# Fitting a minibinder to a ribose ABC transporter, one change at a time

A tyrosine sits on one of the target's helices, offering both a broad ring to lean against and a hydroxyl for hydrogen bonding. Around it lie an arginine, a methionine and several loops that mix oily and polar side chains. This is our site, on a Microvirga protein annotated as a ribose ABC transporter, of which the sequence may cover just one domain.

The target: MLKNIDPLLSPDLLMVLRSMGHGDDIAIVDANFPAASMARRLVRLDGLTATDVTNAILSVMPLDDFVPEAAWRMEVVGDPQAEQPIFDEFRAIIGRHEGSTFRLASLERFAFYEGAKAAFAIVSTGERRLYGNIILKKGVVRDR

The starting binder, 64 residues long: QASEAREEEEDYEEYDEAIMRRAMLQYDLKLLIRQIEEYENNGGSGEEIEKFLKMAKEVLEELQ

Folding the sequences together gives this model.
């Protein structure tokens, strides 16, 4: 364990987060997502939910404020305006760490898959809720 | 001999792409099936469910 570091942040995940540069993306995906087939770099956290992992990541990784969107959910297939309970949890997590500046944007299914494939890393979780997937873009660490 | 090595490398790349595509289609199918169940449980219309079933059939066809 490290001081001021969420214990959910494994050594492998910390290595990934520290290695990411400004503008690099990380995907956090549900248990069924084909992470191993798509990932440039794979981190497995199969015992954790996507929301717990997202909250832990955002405790140390800022979102990119140089671009209009820095967090994306997957659109519900065939119903892009539909909401899922987990989307509100992602919004609450983003709001907790970043305030009202950042919204949860969305990507159509195939655009989401391309985004995850292109990401610096994919974190595979044990998330069982439908549409439990998010992509985050790393920003600049600033003074307090 | 060189052409044989090149053919084996290309076969592995096609195999890797086929594995990834199959994994994506299997994810799509599971996602659509669970989405149909959610809509049925939450009073979704027959038209919505038929649309999603058609999409699932298309995914199944590509898996074949």
């Amino acid at each position: 364990m490290l001081k001021n570091i969420d214990p959910l942040l494994s050594p492998d995940l910390l290595m990934v987060l520290r290695s990411m540069g400004h503008g690099d993306d990380i995907a956090i995906v549900d248990a069924n997502f084909p992470a191993a087939s798509m990932a440039r770099r794979l981190v497995r956290l199969d015992g954790l939910t996507a929301t717990d992992v997202t909250n832990a990541i955002l405790s140390v990784m800022p979102l990119d404020d140089f671009v209009p969107e820095a967090a994306w959910r997957m659109e519900v297939v065939g119903d892009p305006q539909a909401e899922q309970p987990i989307f509100d949890e992602f919004r609450a997590i983003i709001g907790r760490h970043e305030g009202s500046t950042f919204r949860l944007a969305s990507l159509e299914r195939f655009a989401f898959y391309e985004g995850a494939k292109a990401a610096f890393a994919i974190v595979s979780t044990g998330e069982r809720r439908l549409y439990g997937n998010i992509i985050l873009k790393k920003g600049v660490v600033r003074d307090r | 001999q060189a052409s044989e090595a090149r053919e084996e490398e290309e076969d592995y790349e096609e195999y890797d792409e086929a594995i990834m595509r199959r994994a994506m289609l299997q994810y799509d199918l599971k996602l659509l099936i669970r989405q149909i169940e959610e809509y049925e449980n939450n009073g979704g219309s027959g038209e919505e469910i038929e649309k999603f079933l058609k999409m699932a059939k298309e995914v199944l066809e590509e898996l074949q």

Nothing here is measured: the complexes are computed, and every effect on binding is a prediction drawn from them.

That tyrosine is the target's Y113, and the binder's first helix meets it with M24, Y27 and D28. Farther along, the same helix reaches the target's L130 and Y131, while the second helix lies over the target loop carrying V77, G78 and D79. Each step changes one binder residue and is compared with the parent sequence, meaning the best design up to that point.

## 1. Q to T at position 35

Once Q becomes T at position 35, the predicted interaction with the target is about the same as in the parent sequence. This glutamine, in the first helix, hydrogen-bonds to the backbone of the target's V77 and to Y131, and also rests against Y131. Threonine keeps only the hydrogen bond to Y131, so a short polar side chain seems to be enough. With no gain, Q35 stays.

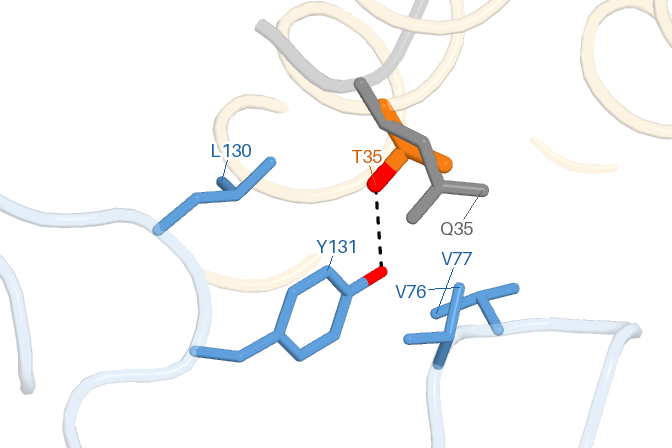
Q to T at position 35 beside the target's V77 and Y131, with the old side chain in gray, the new one in orange and target residues in blue. In every panel, a dashed line is a polar contact in that particular model; the description keeps to bonds found in a majority of the models.

## 2. Q to G at position 35

The predicted effect of Q to G at position 35 is that binding gets weaker. Glycine makes no lasting contact with the target. The binder's K30 picks up the target's N32, but its R34 loses a hydrogen bond to the backbone of R128 and its K51 leaves G78. The difference from threonine may be the missing bond to Y131, or glycine's tendency to loosen a helix. The change is dropped.

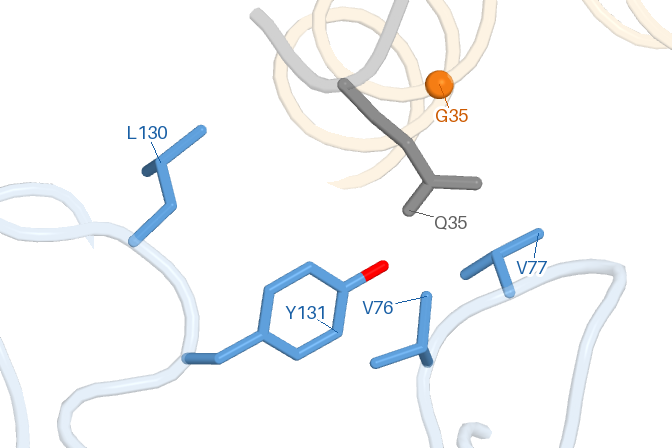
Q to G at position 35, with the target's V76, V77, L130 and Y131.

## 3. D to A at position 28

With D changed to A at position 28, the binder's predicted affinity falls sharply. This first-helix aspartate lies against the target's R109 and Y113, forming a salt bridge with the arginine and a hydrogen bond with the tyrosine. Alanine can do neither, which plausibly explains why the variant cannot be placed reliably on the target. The parent sequence stands.

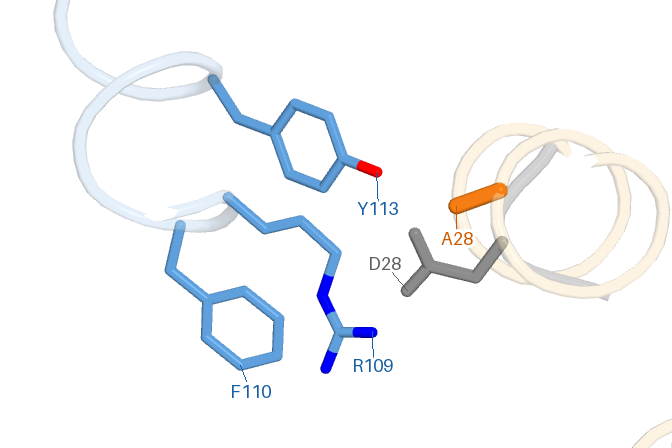
D to A at position 28, overlaid on the earlier design's pose near the target's R109, F110 and Y113.

## 4. D to P at position 28

The model's prediction for D to P at position 28 is severely impaired binding. Again no trustworthy complex emerges. Proline has nothing polar to offer the target's R109 or Y113, and it tends to kink a helix. Since helix-friendly alanine also fares badly, the loss of aspartate's contacts may be explanation enough. D28 stays.

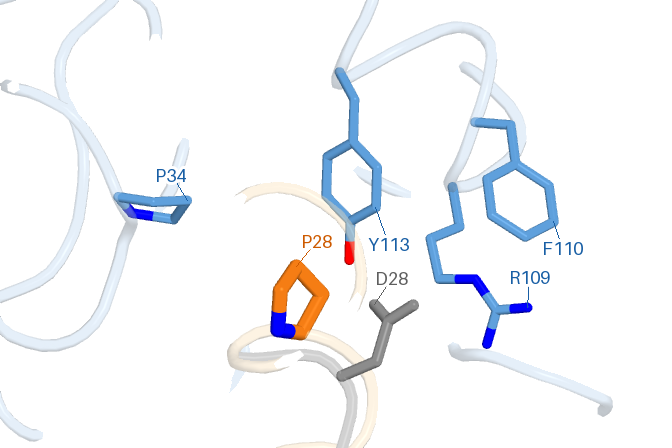
D to P at position 28, overlaid on the earlier design's pose with the target's P34, R109, F110 and Y113.

## 5. E to A at position 14

The thing to know about E to A at position 14 is that it strengthens the predicted interaction. Neither residue keeps up any contact with the target, so the contacts do not explain the gain. Alanine may steady the first helix or ease repulsion within this very acidic stretch of the binder, but both ideas are guesses. A14 joins the parent sequence.

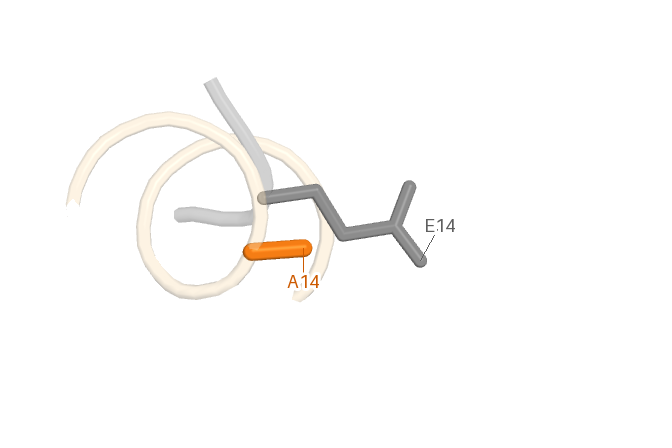
E to A at position 14, with no target residue near enough to draw.

## 6. E to G at position 48

Once E gives way to G at position 48, the modelled interaction is badly undermined. This second-helix glutamate sits close to the target's D79, negative charge beside negative charge. Glycine removes that pairing, and the binder's K51 gains a salt bridge to D79.

However, glycine itself makes no steady contact, and the binder's A23, L32 and E38 lose their holds on the target's P34, V77 and Q84, respectively. Perhaps a more flexible helix costs more than the charge relief is worth. The change is not kept.

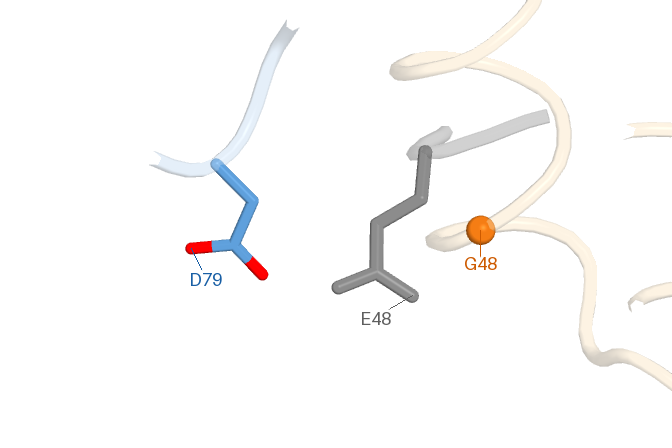
E to G at position 48, next to the target's D79.

## 7. E to I at position 38

The predicted effect of E to I at position 38 is much weaker binding. In the parent sequence, this first-helix glutamate hydrogen-bonds to the target's Q84 and leans on L130. Isoleucine only grazes Q84, and the binder's Q35 loses its hydrogen bonds to V77 and Y131. New contacts from the binder's K30 to N32 and L31 to V77 do not make up for it. The spot appears to favor a long side chain with a polar tip, and E38 remains.

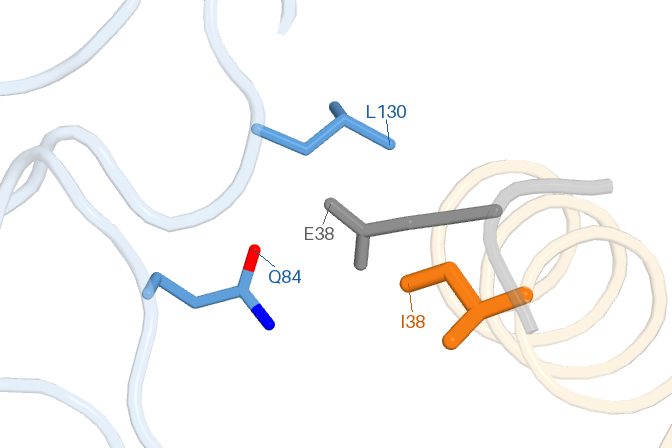
E to I at position 38, with the target's Q84 and L130.

## 8. F to R at position 52

With F changed to R at position 52, the computed affinity drops steeply. The phenylalanine, in the second helix, covers the target's G78, where the lack of a side chain lets a flat ring approach the backbone. Arginine finds no steady partner, even with the acidic D79 in that loop. The binder's L32, E38 and Y39 also lose V77, Q84 and D79, suggesting that the ring helps seat this whole region. F52 stays.

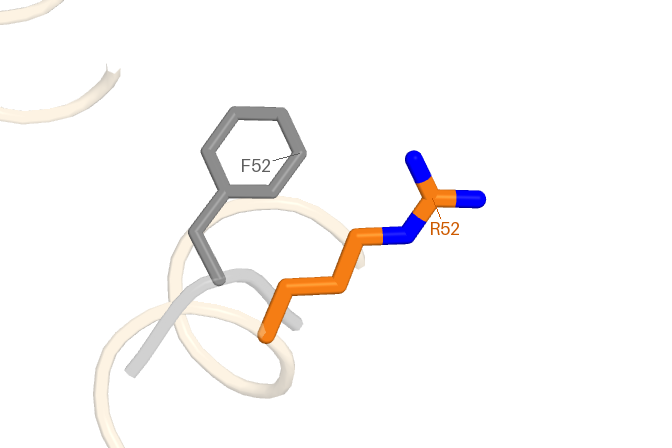
F to R at position 52, with the old binder overlaid on the new pose and no target residue close enough to show.

## 9. Y to L at position 27

For Y to L at position 27, the model predicts greatly impaired binding. This first-helix tyrosine nestles among the target's D30, N32, F33, P34 and Y113, and hydrogen-bonds to D30 and N133. With leucine, the prediction settles on no dependable arrangement. Leucine is shorter and has neither ring nor hydroxyl, so shape, hydrogen bonding or both could be what is missing. The parent sequence keeps Y27.

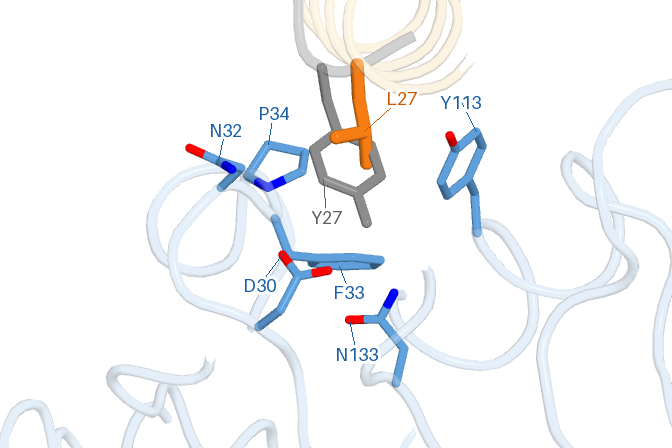
Y to L at position 27, among the target's D30, N32, F33, P34, Y113 and N133.

## 10. D to E at position 28

What stands out about D to E at position 28 is that it greatly weakens the predicted interaction. Glutamate still touches the target's R109 and keeps the salt bridge, but it loses all contact with Y113, including the hydrogen bond. The binder's E38 also lets go of Q84. Taken with alanine and proline, this suggests that charge alone is insufficient, and that aspartate has the length to serve arginine and tyrosine together. It stays in place.

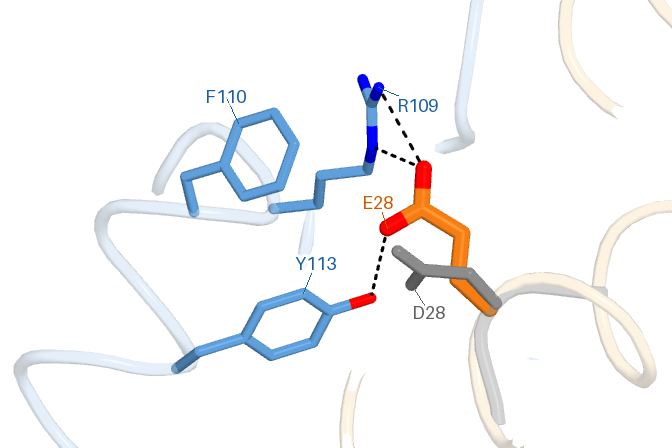
D to E at position 28, with the target's R109, F110 and Y113.

## 11. Y to K at position 39

Once Y is replaced by K at position 39, the predicted interaction is heavily undermined. From the first helix, the tyrosine hydrogen-bonds to the target's D79. Lysine could in principle pair with that aspartate, but it forms no lasting contact. The binder's E38 loses its bond to Q84, and its E48 moves away from D79. A rigid ring probably holds a donor in position better than a flexible chain does. The change is discarded.

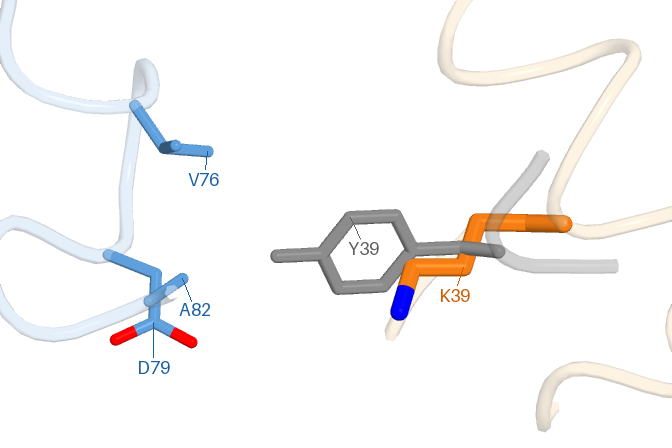
Y to K at position 39, near the target's V76, D79 and A82.

## 12. E to I at position 48

The expected effect of E to I at position 48 is that binding gets stronger. Where glutamate puts a like charge beside the target's D79, isoleucine rests against it, and the binder's F52 now reaches D79 too. Glycine also removes the charge, yet its predicted binding is far poorer. The benefit therefore seems to need a neutral side chain with some bulk. I48 joins A14 in the parent sequence.

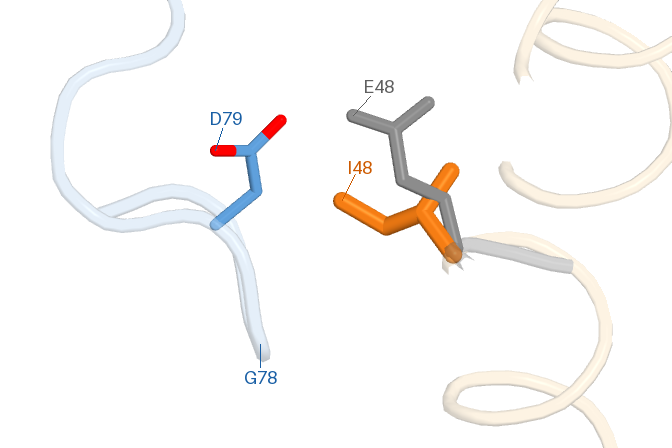
E to I at position 48, beside the target's G78 and D79.

## 13. R to H at position 34

With R changed to H at position 34, the expected affinity falls. The arginine reaches from the first helix to hydrogen-bond with the backbone of the target's R128, lying against L130 on the way. Histidine keeps the L130 contact but loses the bond, probably because it is too short. The binder's Q35 also stops leaning on Y131. R34 is retained.

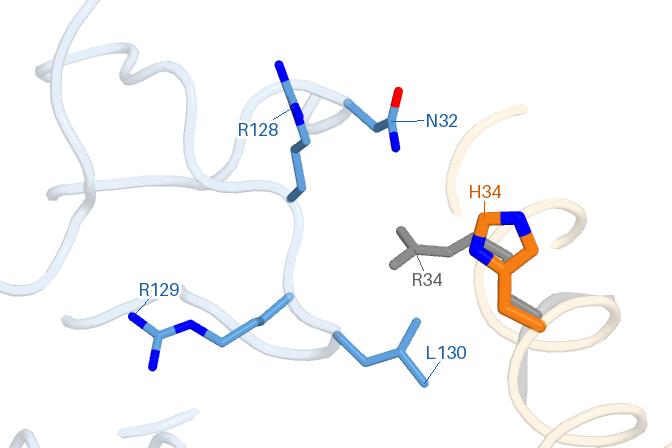
R to H at position 34, with the target's N32, R128, R129 and L130.

## 14. F to M at position 52

The computed result for F to M at position 52 is severely impaired binding. In this parent sequence the ring covers both G78 and D79 of the target, whereas the methionine variant has no convincing placement. Methionine is hydrophobic but, like arginine, it is flexible and has no ring. Both results point to a need for phenylalanine's broad, rigid shape, and F52 stays.

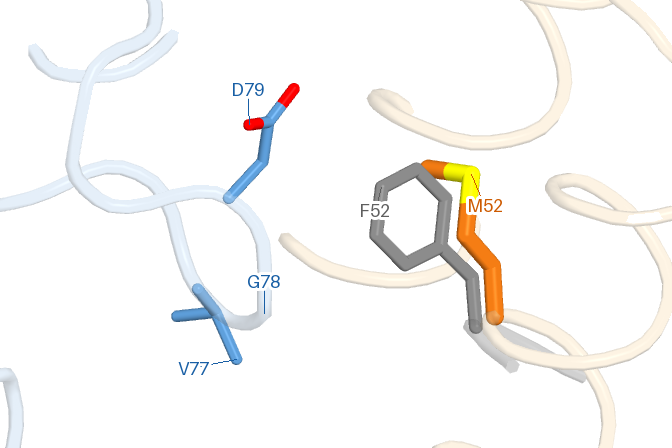
F to M at position 52, overlaid on the earlier design's pose by the target's V77, G78 and D79.

## 15. M to R at position 20

The thing to know about M to R at position 20 is that it weakens the computed interaction by a wide margin. This first-helix methionine lies against the target's S37, M38 and K117. Arginine keeps S37, gives up M38 and brings a positive charge close to K117. The binder's I48 also loses D79. Repulsion and poorer nonpolar contact are both plausible causes, and the change is dropped.

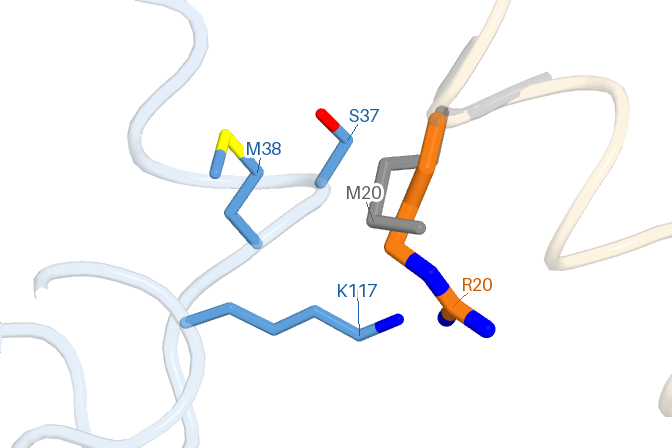
M to R at position 20, with the target's S37, M38 and K117.

## 16. M to Q at position 24

Once M becomes Q at position 24, the modelled interaction is largely preserved. One helical turn beyond position 20, this methionine touches the target's M38 and Y113. Glutamine, similar in length but polar, keeps Y113 and loses M38, so that contact with M38 seems dispensable. With no advantage to the change, M24 stays.

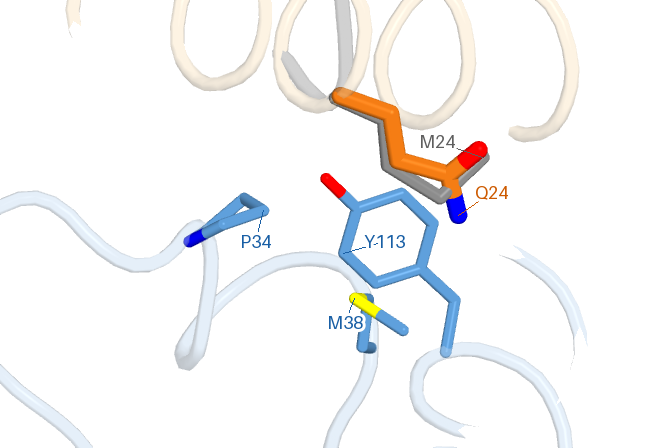
M to Q at position 24, near the target's P34, M38 and Y113.

## 17. G to Y at position 44

The predicted effect of G to Y at position 44 is far weaker binding. The position lies in the loop between the binder's helices, and neither residue holds a contact with the target. Even so, the binder's M20 loses S37, its Q35 loses the bond to the V77 backbone, and its E38 loses the bond to Q84. Glycine may allow a turn that tyrosine makes awkward, disturbing how the helices sit. G44 is kept.

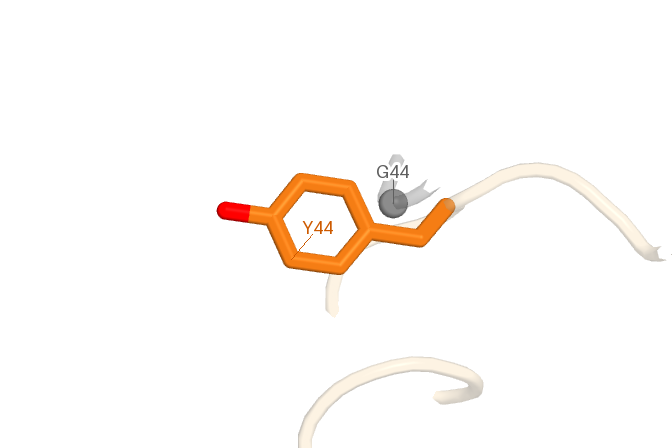
G to Y at position 44, with no target residue within drawing range.

## What this target wants

The best design carries E to A at position 14 and E to I at position 48. It is predicted to bind far better than the starting binder, and its interface is modelled with confidence.

Its sequence: QASEAREEEEDYEAYDEAIMRRAMLQYDLKLLIRQIEEYENNGGSGEIIEKFLKMAKEVLEELQ

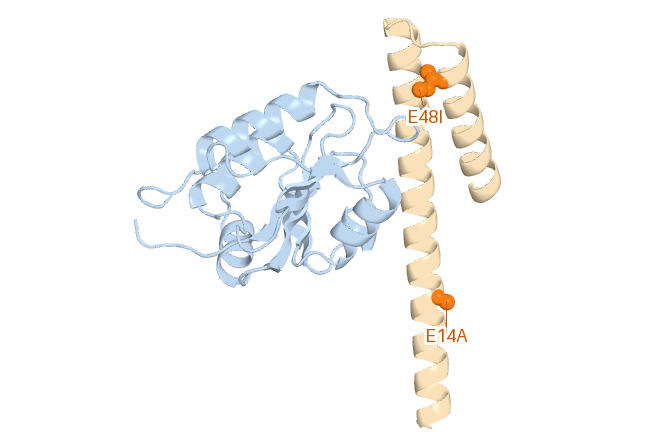
The whole final complex, with the target in pale blue, the binder in pale orange and the side chains that differ from the start as orange spheres.

Around the target's Y113, the predictions favor tyrosine at binder position 27, reaching D30 and N133, and aspartate at 28, engaging both R109 and Y113. Methionine suits position 20, beside the target's M38 and K117. Binder position 24 is more forgiving and accepts glutamine.

Farther along the first helix, they favor side chains that can place a hydrogen bond: arginine at 34 for the target's R128 backbone, glutamine or threonine at 35 for Y131, glutamate at 38 for Q84, and tyrosine at 39 for D79. Over the target's G78 and D79, they favor phenylalanine at 52 and a neutral, bulky isoleucine at 48. Away from the interface, they prefer alanine at 14 and glycine at 44.

The predictions argue against like charges near the target's D79 or K117, glycine at helical positions 35 and 48, and giving up the rings at 27, 39 or 52. They also warn against trusting resemblance: glutamate for aspartate at 28 and methionine for phenylalanine at 52 look mild, yet each brings a large loss of predicted binding.